The target is a cupin from an Acidimicrobiaceae bacterium, or possibly one domain of it: MKVSEKSADGPLVRRIEDSDEENWSNNDGLIVRWWTLLSKDRTPSSGLTAGIAEIPVDAVAPERGHSHDQNEIYFILEGEGTLHTKTGKKHVIKGDAIFLPGGEEHHITNTGLETLKLLYVFDTDSFDDVEYVPPCP

The starting design is an 85-residue minibinder: MTEEEIKEYAKRLVDIWLETGNIDDLVPVLEELEAKGVTPEQMREVAREKAKENKEHARKYKLVALAYATLVEMGDPYAVLYNIF

Here is the predicted structure of the unmutated complex.
């Protein structure tokens, strides 16, 4: 299938090797790594932004999450964790789909024994569109 | 501080992130900005401009501005930096 530099004229296939790893750590170690697979600023795609995230075992976990205007999906590819929202906590496992409506305060922690790996998808053209809102005191 | 000076701080923050990937290394620079009286809004505007100029690192510019805002407003530059996906 042909991939156009300026627009998506047909299916676009992306894999982790097509993107650079991005990561975030502190002095205690790796917090998260991710790969942007689809985002209009980097790929000839629109309407959806998607990537893969990995949270290592024992990664530092925040007390509170964030929100953003876009709807988001997580799909759990490997491992297990805990989804935190304003209404409580929910255990999540491989094969789970999670819908996060715009405005929902959320974060996910690795509460398993292996790397937590997930697909994330935003209903917007580009990762650039996402503005993260911190939790209110 | 002038807008151009604030842009240099934003670039410095992103350069540190690219070099080390370590958010603890950003904190001294964020505290320096706070000591100089830069507002979260000033930093946010600068970050938007830097993001337009550098699409490859656009998100990093927005995230360092967010870390700055949480430092100034909450005393915690880490508040949102953990699940940024």
């Amino acid at each position: 299938m042909k991939v156009s530099e300026k627009s998506a004229d047909g299916p676009l296939v992306r894999r982790i090797e097509d993107s650079d790893e991005e990561n975030w750590s502190n002095n205690d170690g790796l917090i998260v790594r991710w790969w942007t697979l689809l985002s209009k600023d980097r790929t000839p795609s629109s309407g959806l932004t998607a990537g893969i995230a990995e949270i290592p075992v024992d990664a530092v976990a925040p007390e509170r999450g964030h929100s953003h205007d876009q709807n988001e999906i997580y799909f759990i590819l490997e491992g297990e964790g805990t989804l935190h929202t304003k209404t409580g906590k929910k255990h999540v496992i491989k094969g789970d789909a999670i819908f996060l409506p715009g405005g929902e305060e959320h974060h996910i922690t690795n509460t398993g024994l292996e790397t937590l790996k997930l697909l994330y998808v935003f209903d917007t053209d580009s990762f650039d569109d996402v503005e993260y809102v911190p939790p209110c005191p | 501080m002038t807008e151009e000076e604030i842009k240099e701080y934003a670039k410095r923050l992103v350069d540190i992130w690219l070099e080390t990937g370590n958010i603890d290394d950003l904190v001294p620079v964020l505290e320096e900005l706070e000591a100089k009286g830069v507002t979260p809004e000033q930093m946010r505007e600068v970050a938007r401009e830097k993001a337009k100029e550098n699409k490859e690192h656009a998100r990093k510019y927005k995230l360092v501005a967010l870390a700055y805002a949480t430092l100034v407003e909450m005393g915690d530059p880490y508040a949102v930096l953990y699940n940024i996906f």

The site spans the target's strands around Trp24, a group of hydrophobic side chains including Val32, Trp34 and Ile55, and a proline-rich tail. The binder approaches with the loop around its Gly21, its fourth and fifth helices, and its C-terminal residues. Every structure and binding effect here comes from prediction, so each is a plausible estimate and none is a measurement. Mutations are always in the binder, and each variant is compared with the baseline, the best design so far.

What happens if Asn22 goes to Ser and Ile23 to Trp? Predicted binding is weaker. Ser22 preserves the contacts with the target's Asn26 and Asn27. Trp23 still lies against the target's Trp24 but leaves its Asn26, and binder Gly21 loses a hydrogen bond to target Ser25. The indole may be too bulky here, though either mutation could be responsible.

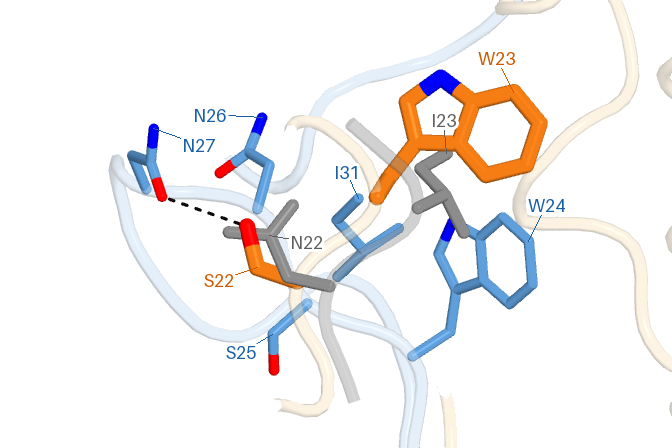
Ile23 to Trp and Asn22 to Ser near target Trp24, Ser25, Asn26 and Asn27, with old side chains gray, new ones orange and target residues blue. In every panel, a dashed line is a polar contact in that particular model; the text goes by what most predictions agree on, which may be fewer bonds.

How about Gly21 to Asn, in the loop before the second helix? Predicted binding is essentially unchanged. Asn21 keeps the backbone pairing with the target's Ser25, hydrogen-bonds to its Asn23 and touches its Trp24, but gives up another bond to Ser25. The trade seems to be even, and the starting design remains the baseline.

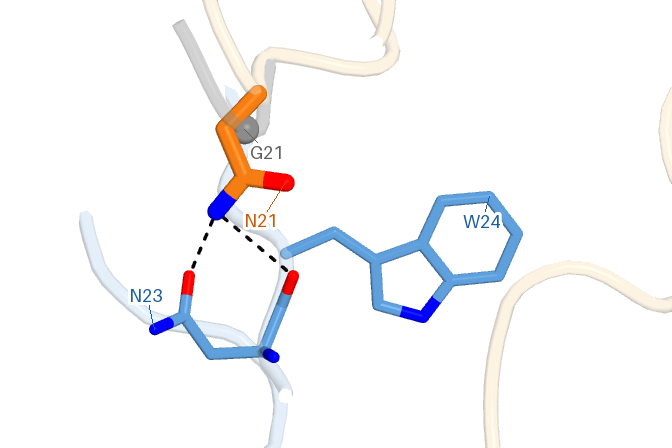
Gly21 to Asn beside target Asn23 and Trp24.

What does Asp24 to Leu do together with Ile84 to Leu? The variant is predicted to bind far more weakly. Asp24, in the second helix, hydrogen-bonds to the target's Asn27, which a leucine side chain cannot do. Leu84 stays against the target's Trp24 and Trp34, but its backbone bond to target Tyr132 gives way to simple packing. Lost polar contacts are a plausible cause, although this pair cannot show which matters more.

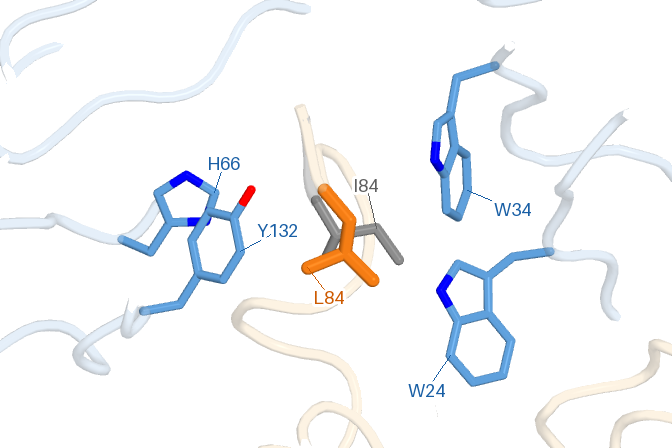
Ile84 to Leu among target Trp24, Trp34, His66 and Tyr132.

Where do Ile23 to Leu and Thr70 to Phe take the design? They are predicted to improve binding, and this variant becomes the baseline. Leu23 holds on to the target's Trp24 and Ser25 while releasing its Asn26. In the fourth helix, Thr70 touches the target's Pro134, whereas Phe70 reaches its Gly65 and Pro135. Aromatic rings often sit well against proline, which may help. The whole binder also shifts, bringing its Trp17 onto target Trp34 and its Arg48 into a salt bridge with target Glu131, so the gain cannot be pinned on one contact.

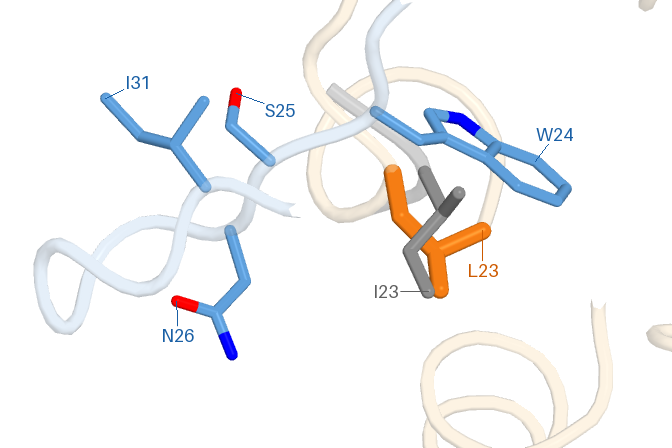
Ile23 to Leu near target Trp24, Ser25, Asn26 and Ile31.

What if Val64 goes to Leu and Tyr78 to Leu? Predicted binding is greatly reduced. Val64, in the fourth helix, rests on the target's Trp24, and Tyr78, in the fifth, on its Asn26. Neither leucine finds a lasting partner. The binder moves, and its Trp17 and Arg48 lose the contacts they have just gained. Shape presumably matters at one or both positions, beyond hydrophobicity alone.

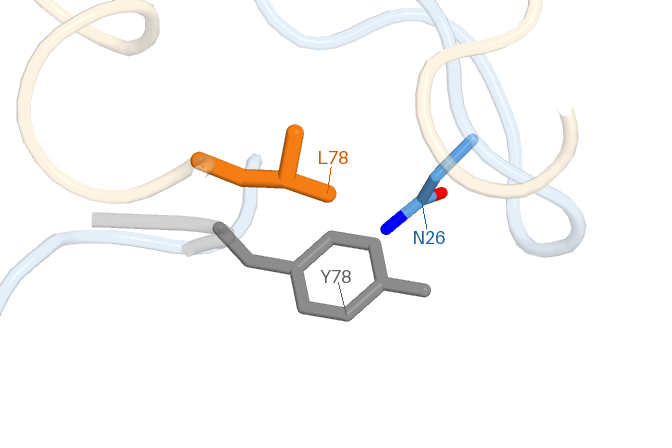
Tyr78 to Leu beside target Asn26.

How does Met74 to Phe fare? Predicted binding is stronger, and Phe74 joins the baseline. In the preceding design, Met74 leans on the target's Arg64 from the fourth helix. The phenyl ring lies against Pro135 and Pro137 in the target's tail. This single mutation earns the credit itself, probably because a flat, rigid side chain suits the proline rings better than a flexible one.

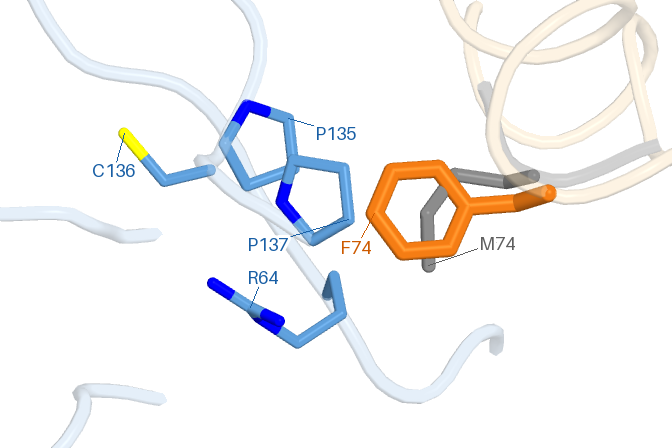
Met74 to Phe with target Arg64, Pro135, Cys136 and Pro137.

What about Phe85 to His, at the binder's C-terminus? It is predicted to impair binding. Phe85 nestles among the target's Val32, Trp34, Ala53, Ile55, Tyr74 and Tyr120. Histidine keeps the backbone hydrogen bond to target Tyr74 but no longer packs against that residue, Val32 or Ile55. A smaller, more polar ring appears to fill this hydrophobic pocket less well.

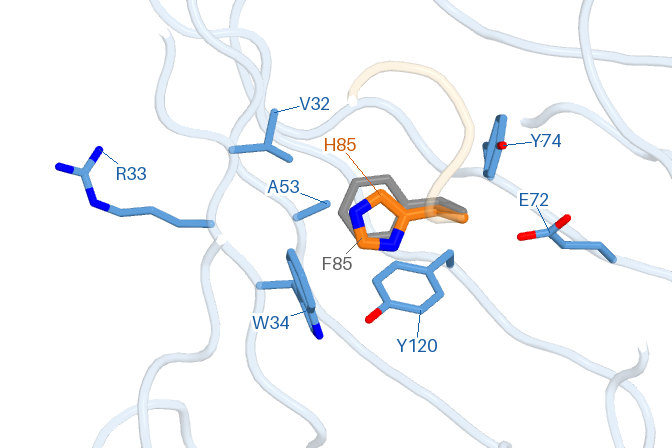
Phe85 to His among target Val32, Trp34, Ala53, Tyr74 and Tyr120.

What comes of Arg48 to Ser with Asn83 to Gln? The variant ranks far worse. Serine is short and uncharged, so the salt bridge from the third helix to the target's Glu131 disappears. Asn83 fits against the target's Gly65 and His66. The longer Gln83 retains a backbone bond to His66 but turns toward target His107 and Ile108. Binder Lys60 also loses its salt bridge to target Glu22. Either mutation could account for the disruption.

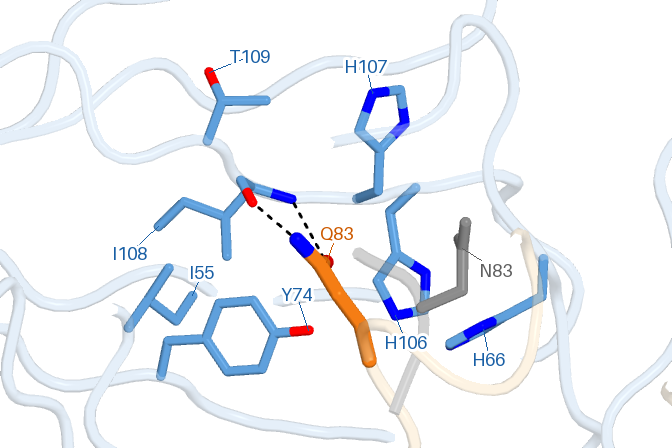
Asn83 to Gln near target His66, His107 and Ile108.

Do Val29 to Ile and Glu73 to Leu make a difference? Predicted binding is about the same, and neither is kept. Position 29, in the second helix, has no regular contact with the target in either form. Glu73 touches the target's Pro137, and Leu73 adds its Pro134, while binder Ile84 loses a backbone bond to target Tyr132. The extra hydrophobic contact brings no evident benefit.

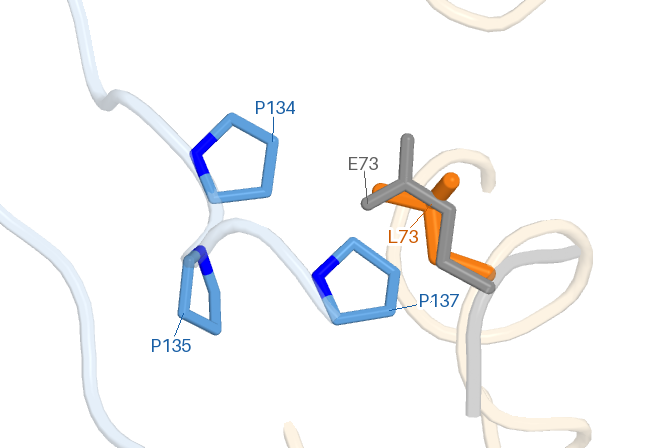
Glu73 to Leu beside target Pro134, Pro135 and Pro137.

What is the effect of Tyr82 to Glu, in the fifth helix? Predicted binding hardly changes, so the baseline stands. Tyr82 spreads across the target's Leu30, Pro62 and Thr109 and hydrogen-bonds to its Asp58 and Val60. Glutamate gives up those bonds but forms one to Thr109 and still lies against Pro62. Elsewhere, binder Arg44 replaces Lys62 in a salt bridge to target Glu131. These exchanges may offset each other: a well-connected residue is not always an essential one.

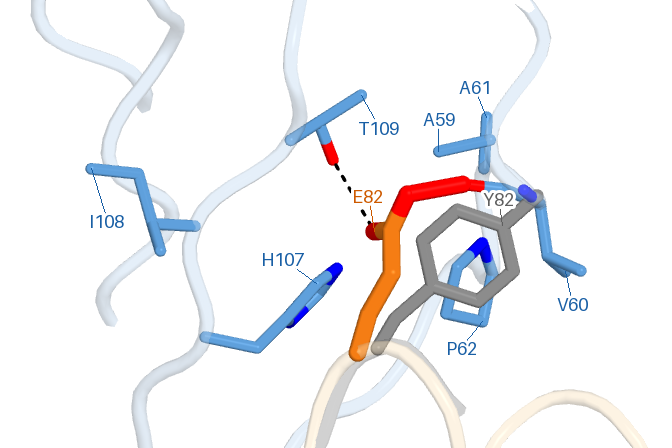
Tyr82 to Glu near target Val60, Pro62 and Thr109.

And if Leu23 goes back to Ile, alongside Glu73 to Leu? The variant ranks about level with the baseline and is set aside. Ile23 regains the target's Asn26, and Leu73 again touches its Pro134 and Pro137. Since Leu73 has already appeared in a neutral variant, isoleucine and leucine look interchangeable at position 23. That points to Phe70 as the likelier source of the earlier gain.

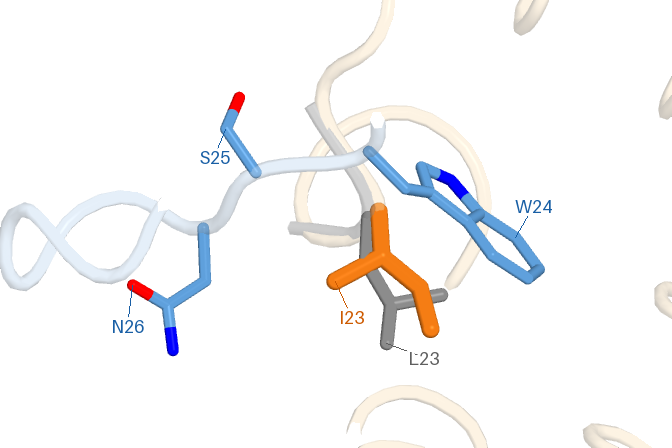
Leu23 to Ile beside target Trp24, Ser25 and Asn26.

How does the design respond to Ala79 to Pro with Phe85 to Tyr? It ranks far worse, and no reliable binding arrangement emerges, so there are no new contacts to interpret. In the baseline, Ala79 touches the target's Pro62 from the fifth helix, which proline could distort. Tyrosine would bring a hydroxyl into the hydrophobic pocket occupied by Phe85. Both explanations are conjecture.

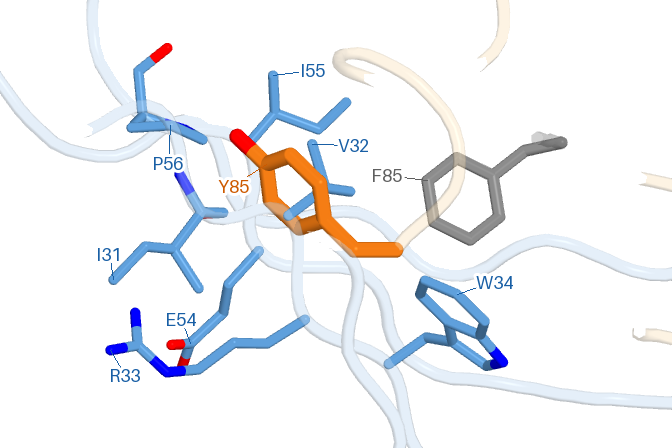
Phe85 to Tyr, with the variant laid onto the earlier design's pose, near target Val32, Trp34 and Ile55.

What does Phe74 to Asp do? Predicted binding is much weaker. Aspartate loses the target's Pro135 and Pro137 and settles on nothing else. Farther along the same helix, binder Ala58 leaves target Asp128 and binder Lys62 stops packing against target Tyr132. With phenylalanine ahead of methionine and aspartate far behind, this position seems to need a broad nonpolar surface.

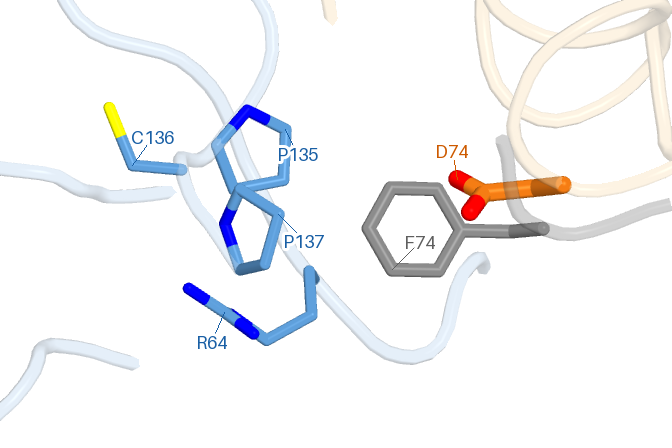
Phe74 to Asp with target Arg64, Pro135, Cys136 and Pro137.

What happens with Leu63 to Lys and Phe70 to Leu, both in the fourth helix? The pair is predicted to impair binding severely. Leu63 sits against the target's Trp24 and Tyr132, whereas Lys63 only grazes Tyr132. Leu70 contacts target Pro134 in place of Pro135. The binder slides, and its Trp17 and Leu26 lose contacts around the target's tryptophans. A charge between aromatic residues could be costly, as could the missing ring at position 70.

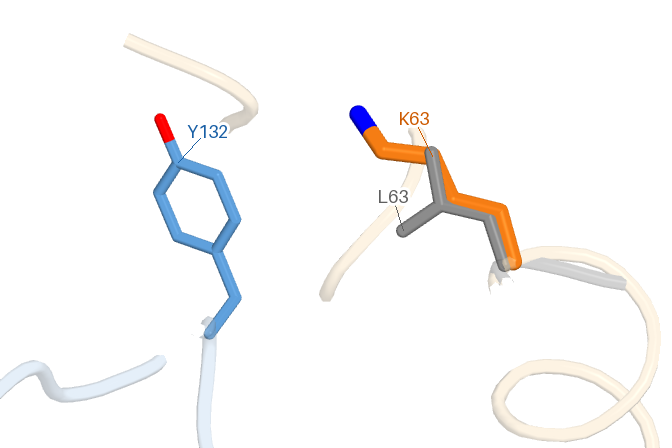
Leu63 to Lys beside target Tyr132, with the old binder laid onto the new pose.

How do Leu23 to Val and Ile84 to Leu compare with the baseline? Predicted binding is more or less unchanged, and neither is carried forward. Val23 maintains the contacts with the target's Trp24 and Ser25. Leu84 keeps the target's Val32 and Trp34 and adds its Trp24, while losing the backbone bond to its Tyr132. Because Leu84 is tolerated here, Asp24 to Leu becomes the likelier cause of the earlier large drop, though the baseline has changed since.

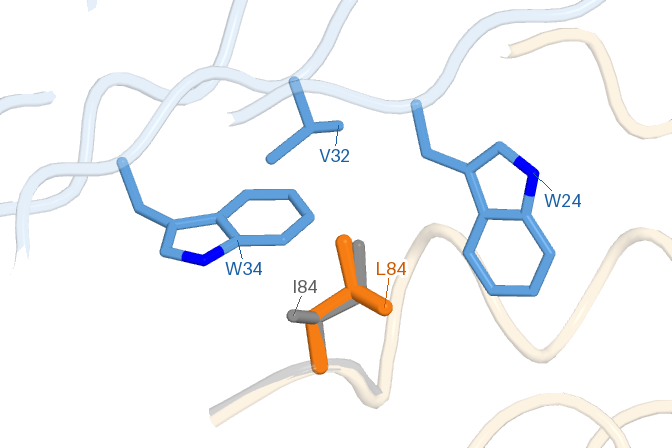
Ile84 to Leu among target Trp24, Val32 and Trp34.

What about Gly21 to Asn combined with Leu26 to Gln? The variant is predicted to bind more tightly and becomes the baseline. Asn21 touches the target's Asn23 while preserving the backbone bonds to its Ser25. Like the leucine it replaces in the second helix, Gln26 lies against the target's Trp24, but its amide also hydrogen-bonds to that residue. Asn21 alone is neutral in the starting design, which hints that Gln26 matters, but glutamine is never tested by itself.

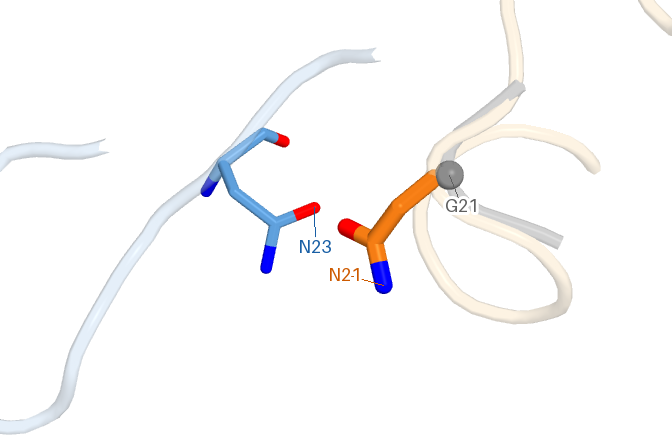
Gly21 to Asn beside target Asn23.

This is the best design overall, carrying Gly21 to Asn, Ile23 to Leu, Leu26 to Gln, Thr70 to Phe and Met74 to Phe. It ranks far better than the start, and its interface is predicted with confidence.

Its sequence is: MTEEEIKEYAKRLVDIWLETNNLDDQVPVLEELEAKGVTPEQMREVAREKAKENKEHARKYKLVALAYAFLVEFGDPYAVLYNIF

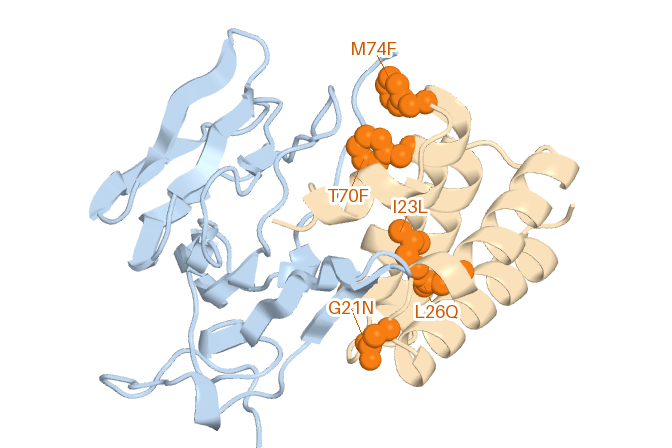
The final complex, with the target pale blue, the binder pale orange and side chains that differ from the start as orange spheres.

The predictions favor a binder that surrounds the target's Trp24, covers its proline-rich tail and fills the pocket beside its Trp34. The clearest preferences are phenylalanine at binder position 74, against the prolines, and at 85, in the pocket. Phe70 probably helps along the tail too. Around target Trp24, the favored arrangement has an aliphatic residue at binder position 23, Leu63, Val64 and the hydrogen-bonding Gln26, with backbone pairing to target Ser25.

On evidence from paired mutations, the predictions also favor keeping binder Asp24 at target Asn27, Arg48 at target Glu131, Tyr78 at target Asn26 and Asn83 at target His66. Binder positions 29, 73, 82 and 84 accept the alternatives tried. Avoid aspartate at 74 and histidine at 85, and be wary of tryptophan at 23, lysine at 63, proline at 79 and tyrosine at 85.